Changing a nanobody against an ABM domain-containing protein

The target, an ABM domain-containing protein or one domain of it: MYLVVFRNRKRADIDSAAYAADADRMDELARAQPGFLSFKSYVADDGEVIALSEWADEAAALAWRRVAEHAEVQAKGRRDYYESYTLFAGTPGRVHRFPSEPTDGAEPADRAEPC

The starting binder, a nanobody of 126 residues: EVQLVESGGGLVQAGDSLRLSCTASGRTSLILVTAWFRQAPGKEREFVSVILKGGSRTDYADSVRGRFSISADSAKNTVYLQMNSLKPEDTAVYYCAVAVFVLLPLLAQEKQYSHWGQGTQVTVSS

A model of the two together, with the target as the first chain:
């Protein structure tokens, strides 16, 4: 699993229809990428957004980044839409889900640290 | 590719209550904010109420504050407007609108929103 977190704030004067069309296109393209797992956005009281995407591995996330670069989404976002952003990307050291899904019974004990 | 359907409008008497519903379909995961606007005959469309995704922030136009309440059921992709103590001045077509971004100073402005429903008529008689 490879996790990408996009924390951002929008510019004051963005074109709502243009942003919505671009967001819709990028969502469609991302969901079609090999290794796409999930995407969800959250908004704070002060308007800051966290967009969280999950990918099968780093190679899938990088392939997606190249698709976005060829569509010039990142340059357009800096120019037209975002006032500021921070992108966090990496492989999680641990993933735990509740409720748990049935698994093959693999244990973390062989890799356990005091956590 | 978001679609919005309003429902719950009708004819009522002054002092009555109605609950409007706005149900979203299509690419709903992108929605970050939902608002209600209304348009009375011969007037410009005006802001009524807004709710941010997750429900922690709401706001209201002064003319409806204390009488109307906005809420959401995220499992149903539905936003509600509970309208209590209705007045003849509340007579309008009510529209829901959504956006995939949030600019707090613009929440009461139509330009914030990219997708609109077709509207539902609310008529309040004396």
């Amino acid at each position: 699993m490879y996790l990408v977190v996009f924390r951002n704030r929008k510019r004051a004067d963005i074109d709502s229809a243009a942003y919505a069309a671009d967001a819709d296109r990028m969502d469609e393209l991302a969901r079609a990428q090999p290794g796409f797992l999930s995407f969800k956005s959250y908004v704070a009281d002060d308007g800051e957004v966290i967009a969280l995407s999950e990918w099968a591995d780093e190679a899938a996330a990088l392939a997606w980044r190249r698709v976005a670069e060829h569509a010039e989404v990142q340059a357009k976002g800096r120019r037209d839409y975002y006032e500021s952003y921070t992108l966090f990307a990496g492989t999680p050291g641990r993933v735990h889900r509740f409720p748990s899904e049935p698994t093959d019974g693999a244990e973390p004990a062989d890799r356990a640290e005091p956590c | 590719e978001v679609q919005l359907v309003e429902s719950g409008g009708g004819l009522v008497q002054a002092g009555d209550s109605l609950r409007l519903s706005c149900t979203a379909s299509g690419r709903t995961s992108l929605i970050l904010v939902t608002a209600w606007f209304r348009q009375a005959p011969g007037k410009e469309r005006e802001f009524v109420s807004v709710i941010l995704k997750g429900g922690s922030r709401t706001d209201y136009a002064d003319s409806v504050r204390g009488r109307f309440s906005i809420s959401a059921d995220s499992a149903k992709n539905t936003v509600y407007l509970q309208m209590n103590s209705l007045k003849p001045e509340d007579t309008a077509v009510y529209y829901c609108a959504v956006a995939v971004f949030v600019l707090l100073p613009l929440l009461a402005q139509e330009k914030q929103y990219s997708h609109w429903g077709q509207g539902t008529q609310v008529t309040v008689s004396s």

The site spans a helical stretch of the target from Ser16 to Arg31, strand residues including Lys10, Ser41, Val43 and Val49, and loops around Ala12 and Asp45. The binder's CDR1 lies across the helix and strands, CDR2 runs from Ser41 to Asp45, and CDR3 reaches both loops and the start of the helix. Numbering is sequential along each chain and follows no antibody scheme.

All structures and shifts in binding here come from computation, not experiment. Each step alters the incumbent, the best design so far, and is compared with it.

Step 1. What happens with histidine in place of the binder's Leu104? Result: the variant ranks far lower and is dropped. Leu104, in CDR3, rests against the target's Asp46 and Gly47, whereas the histidine variant cannot be placed reliably. Glycine leaves the backbone exposed, and a flexible nonpolar side chain may cover it better than a polar ring does.

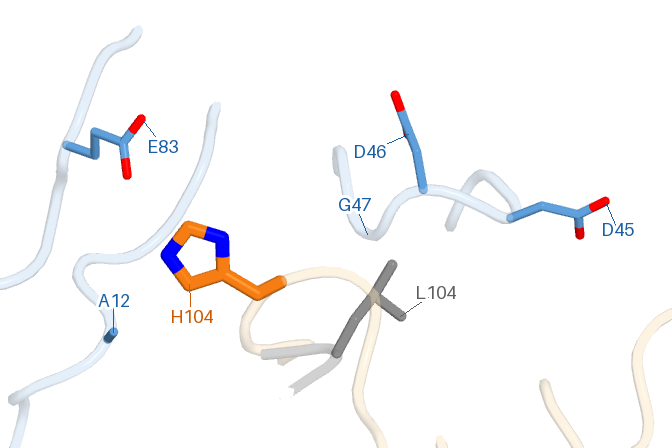
Histidine in place of Leu104 near the target's Asp45, Asp46 and Gly47, with the old side chain gray, the new one orange and target residues blue. Here and below, any dashes link polar atoms that lie close in one sampled model; the discussion ignores those that don't recur across predictions.

Step 2. How does the binder fare with phenylalanine in place of Leu30, isoleucine in place of Arg57 and isoleucine in place of Val102? Result: it badly underperforms in silico. In the incumbent, Leu30 touches the target's Ala23 and Asp27, Arg57 hydrogen-bonds to the Asp45 backbone, and Val102 meets Val43 and Gly47. Isoleucine cannot make arginine's side-chain bond, and the other changes add bulk, but without a dependable model none can be singled out.

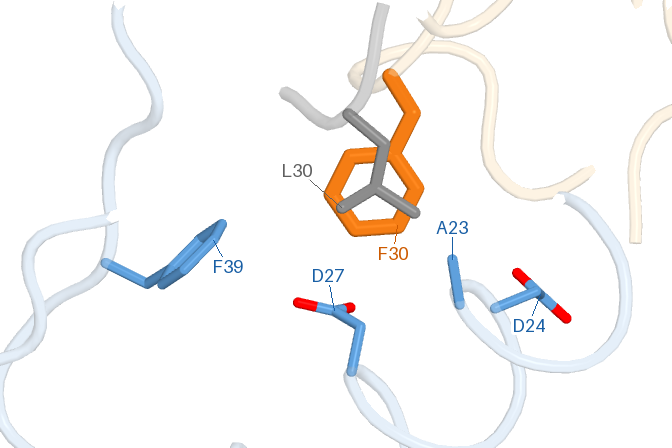
Phenylalanine in place of Leu30, with the target's Ala23, Asp24, Asp27 and Phe39.

Step 3. What about serine in place of the binder's Leu104? Result: this ranks far below the incumbent. The binding arrangement is uncertain, and serine offers little to cover the target's Asp46 and Gly47. Since a small polar residue and a larger one both fall short, leucine's nonpolar bulk probably matters.

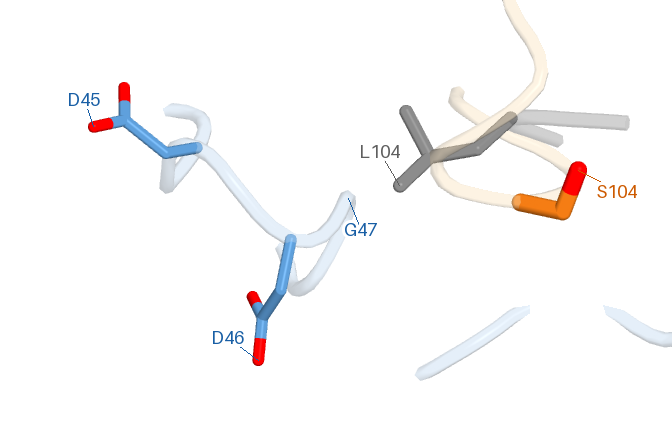
Serine in place of Leu104, beside the target's Asp45, Asp46 and Gly47.

Step 4. What follows from histidine in place of the binder's Arg27, glutamate in place of Ser56 and tyrosine in place of Lys111? Result: the design underperforms by a wide margin in silico. Arg27 forms salt bridges with the target's Asp24 and Asp27, Ser56 hydrogen-bonds to Asp45, and Lys111 only grazes Ser16. Removing positive charge and adding negative charge beside aspartates could be costly, though no trustworthy complex emerges to show it.

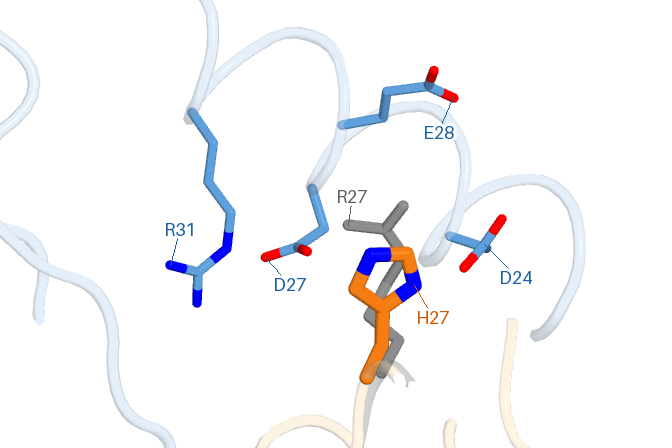
Histidine in place of Arg27, laid onto the earlier design's pose near the target's Asp24, Asp27, Glu28 and Arg31.

Step 5. What does glutamine in place of the binder's Phe101 do? Result: the two designs rank about level, and the incumbent stays. Phe101, in CDR3, nestles among the target's Lys10, Ile14, Ser16 and Tyr19. Glutamine gives up Ile14 but gains a hydrogen bond to Ser16, while the binder's Leu103 loses touch with Arg11 and Ala12. The polar gain may offset the lost packing.

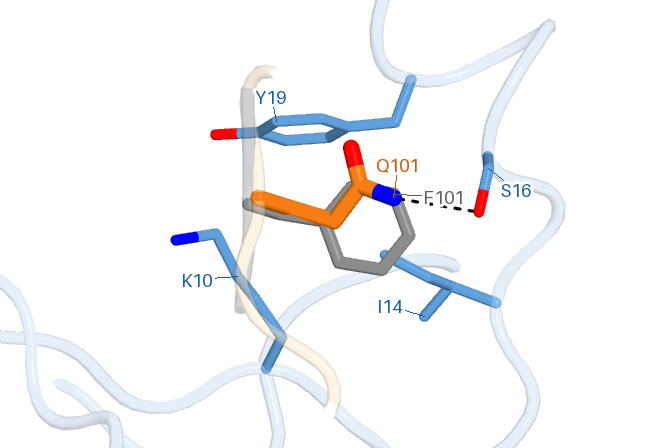
Glutamine in place of Phe101, among the target's Lys10, Ile14, Ser16 and Tyr19.

Step 6. How do glutamine in place of the binder's Leu32 and alanine in place of Leu104 compare? Result: the pair ranks much lower. Leu32, in CDR1, lies on the target's Ser41 and Val49, and Leu104 covers Asp46 and Gly47. The variant's position is unresolved. Both changes strip away nonpolar surface, a plausible cause, but their effects cannot be separated.

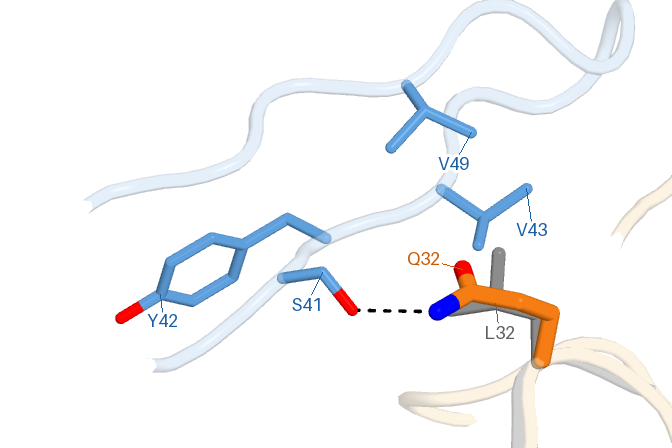
Glutamine in place of Leu32, with the target's Ser41, Tyr42, Val43 and Val49.

Step 7. What comes of lysine in place of the binder's Leu30, leucine in place of Ser56 and valine in place of Leu106? Result: the variant falls far short of the incumbent in silico. A charge replaces the leucine against the target's Ala23, the hydroxyl that bonds to Asp45 disappears, and a side chain brushing Ala12 shrinks. The modelled complex is too uncertain to say which matters.

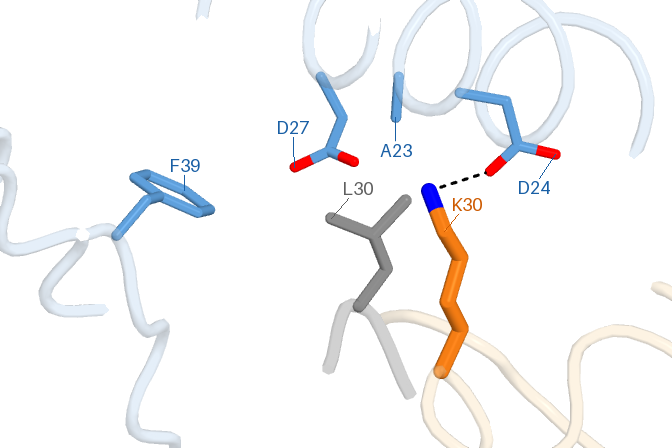
Lysine in place of Leu30, near the target's Ala23, Asp24, Asp27 and Phe39.

Step 8. What is the effect of leucine in place of the binder's Gln112? Result: the design strongly outperforms in silico and becomes the incumbent. Before and after, this CDR3 residue hydrogen-bonds through its backbone to the target's Ser16, so its contacts do not explain the gain. Leucine may influence how the loop sits, but that is conjecture.

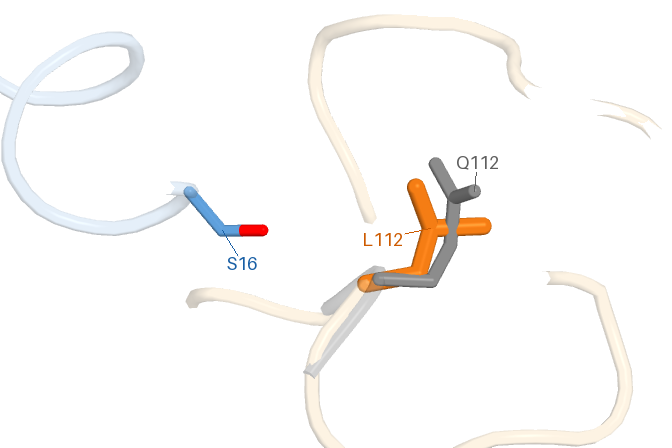
Leucine in place of Gln112, beside the target's Ser16.

Step 9. What happens with tryptophan in place of the binder's Leu32 and glutamine in place of Leu103? Result: the ranking drops steeply. Leu32 now lies on the target's Val43 and Val49, whereas tryptophan meets Ser41, Tyr42 and Val43. Glutamine trades leucine's packing against Lys10 and Arg11 for hydrogen bonds to their backbone. Elsewhere, the binder's Ser29, Leu52 and Lys53 lose their holds on Arg31, Val43 and Ser41, respectively. The large ring may displace its neighbours, though neither change is tested alone.

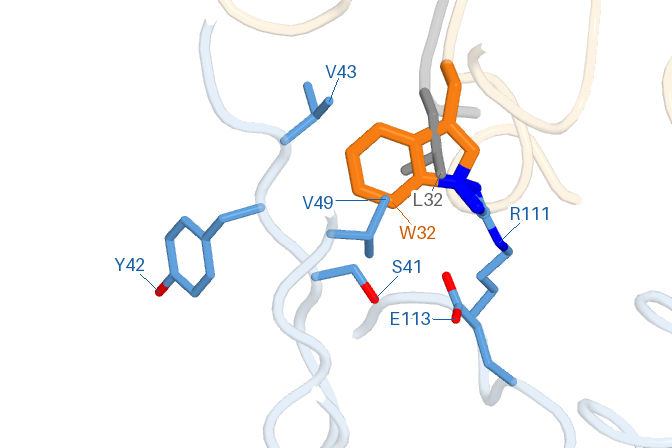
Tryptophan in place of Leu32, with the target's Ser41, Tyr42, Val43 and Val49.

Step 10. How does the binder do with glycine in place of Ser56 and aspartate in place of Val100? Result: it underperforms heavily in silico. In this incumbent, Ser56 bonds to the backbone of the target's Val43 and touches Asp45, while Val100 sits against Tyr19 and Ala20. The variant finds no convincing placement. Burying a charge on that nonpolar patch is a likely penalty, and glycine may also loosen CDR2.

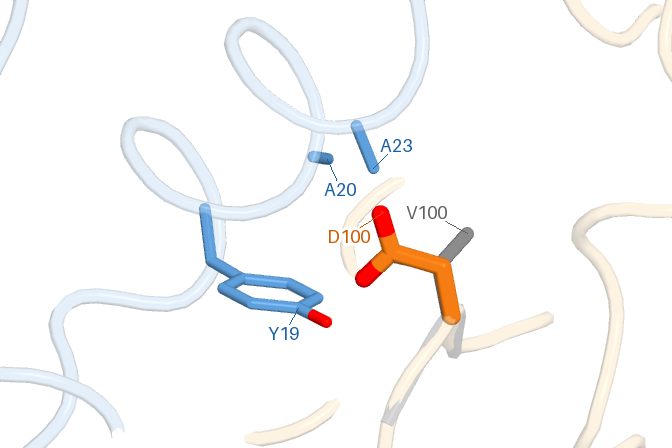
Aspartate in place of Val100, laid onto the earlier design's pose by the target's Tyr19, Ala20 and Ala23.

Step 11. What about leucine in place of the binder's Arg27? Result: the variant ranks lower and is set aside. Arginine, in CDR1, spans the target's Asp24, Asp27 and Glu28, although it also lies near the like-charged Arg31. Leucine touches only Asp24 and makes no salt bridge, and the binder's Glu1 loses its backbone bond to Asp24. This acidic patch seems to prefer a polar partner.

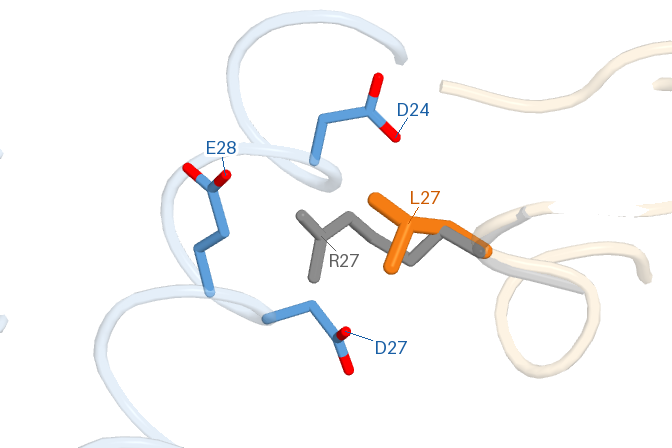
Leucine in place of Arg27, facing the target's Asp24, Asp27 and Glu28.

Step 12. What does phenylalanine in place of the binder's Leu30 do on its own? Result: it ranks far lower. Leucine fits against the target's Ala23, Asp24 and Asp27. The ring reaches Phe39 but leaves Asp24, and the binder's Ser29 loses its bond to Arg31. The extra bulk probably unsettles CDR1, and it may have contributed in step 2.

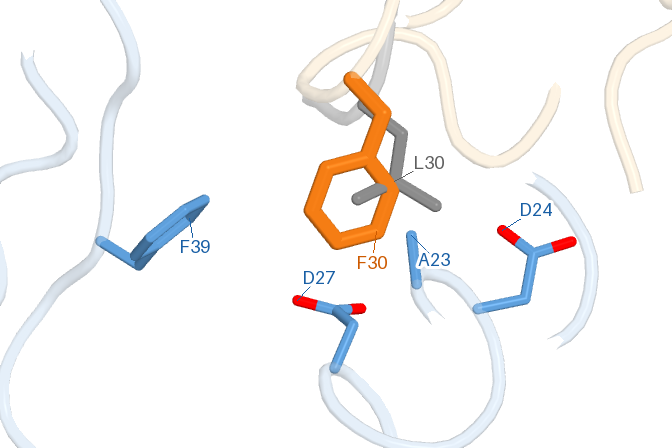
Phenylalanine in place of Leu30, among the target's Ala23, Asp24, Asp27 and Phe39.

Step 13. What follows from asparagine in place of the binder's Leu52 and glutamate in place of Ser56? Result: the incumbent outperforms this variant by far in silico. Leu52 supplies a nonpolar contact with the target's Val43, which asparagine would suit poorly, and glutamate would bring a like charge toward Asp45. Either could be responsible, as the variant yields no reliable structure of the complex.

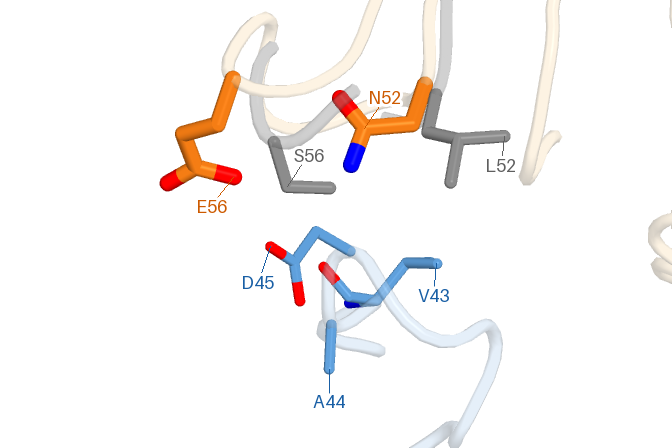
Asparagine in place of Leu52 and glutamate in place of Ser56, laid onto the earlier design's pose near the target's Val43, Ala44 and Asp45.

Step 14. How do alanine in place of the binder's Leu30, isoleucine in place of Leu52 and tyrosine in place of Leu103 fare? Result: together they rank much lower. Alanine keeps no lasting contact with the target's helix, isoleucine still meets Val43, and tyrosine retains Arg11 and Ala12 but loses Lys10. Hydrogen bonds from the binder's Glu1, Ser29 and Ser56 also vanish. Losing leucine's hold on the helix is a plausible contributor, though not an isolated one.

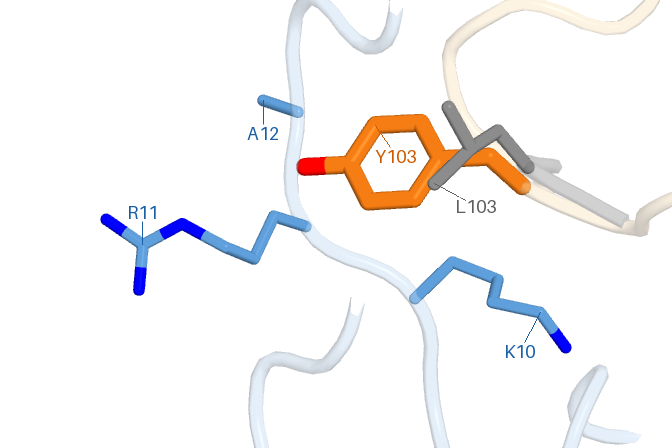
Tyrosine in place of Leu103, beside the target's Lys10, Arg11 and Ala12.

Step 15. What comes of threonine in place of the binder's Arg27, asparagine in place of Ser29 and alanine in place of Ser56? Result: the design ranks higher, and all three changes carry forward. Threonine exchanges the salt bridges for a hydrogen bond to the target's Asp24 and removes the positive charge near Arg31. Asparagine bonds to Asp27, whereas serine bonds to Arg31. Alanine gives up the bond to Val43 but still touches Asp45, and the binder's Ser114 comes against Ser16. Neutral polar groups may suit this mixed-charge helix, but the credit belongs to the set.

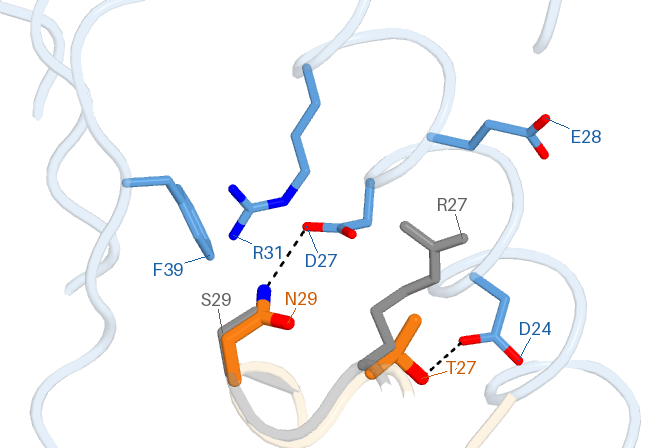
Threonine in place of Arg27 and asparagine in place of Ser29, with the target's Asp24, Asp27, Glu28 and Arg31.

Step 16. What happens with tyrosine in place of the binder's Phe101 and valine in place of Leu103? Result: the pair outperforms the incumbent in silico and is kept. Tyrosine preserves the ring's contacts with the target's Lys10, Ile14, Ser16 and Tyr19 and adds a hydrogen bond to Ser16. Valine holds Lys10 and Ala12 but releases Arg11, and the binder's Leu106 settles against Ala12. Tyrosine may unite phenylalanine's packing with the bond glutamine makes in step 5, though valine's share is unknown.

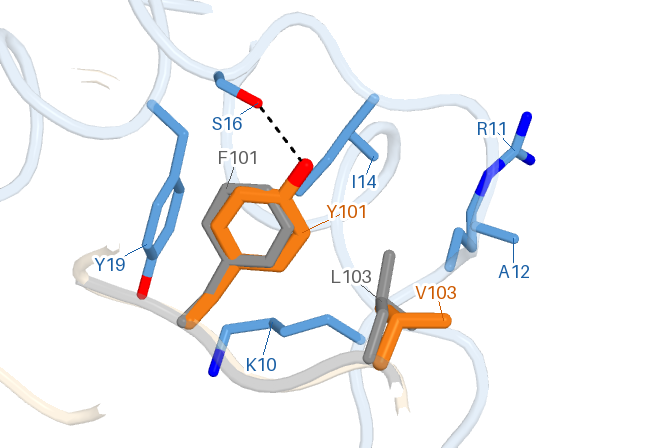
Tyrosine in place of Phe101 and valine in place of Leu103, near the target's Lys10, Ala12, Ile14, Ser16 and Tyr19.

The best design overall carries Thr27, Asn29, Ala56, Tyr101, Val103 and Leu112. It ranks far above the starting binder, and its interface is predicted with confidence.

Its sequence: EVQLVESGGGLVQAGDSLRLSCTASGTTNLILVTAWFRQAPGKEREFVSVILKGGARTDYADSVRGRFSISADSAKNTVYLQMNSLKPEDTAVYYCAVAVYVVLPLLAQEKLYSHWGQGTQVTVSS

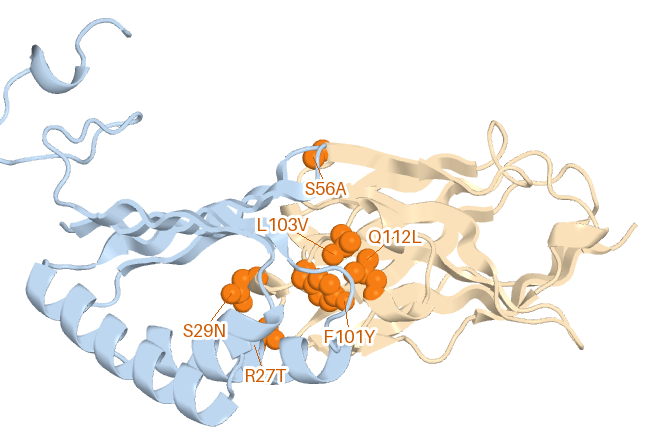
The whole final complex, with the target pale blue, the binder pale orange and the side chains that differ from the start as orange spheres.

For this target, the predictions favor a core of moderately sized nonpolar side chains. The clearest cases are the binder's Leu30 against the target's Ala23 and Leu104 over Asp46 and Gly47. Leu32, Leu52 and Val102 around the target's Val43, and Val100 against Tyr19 and Ala20, also persist, although they are only ever changed in combination. Leucine at binder position 112 gives a large predicted gain that its contacts leave unexplained.

Around that core, the favored binder offers neutral hydrogen-bonding groups at 27 and 29 to the target's Asp24 and Asp27, and keeps Lys53 and Arg57 bonded to the backbone of Ser41 and Asp45. It has a small residue at 56, a ring that can bond to Ser16 at 101, and a compact nonpolar residue at 103. The predictions argue against phenylalanine at 30, histidine or serine at 104 and leucine at 27. More tentatively, they discourage large rings at 32 or 103, polar residues at 32 or 52, and negative charge at 56 or 100.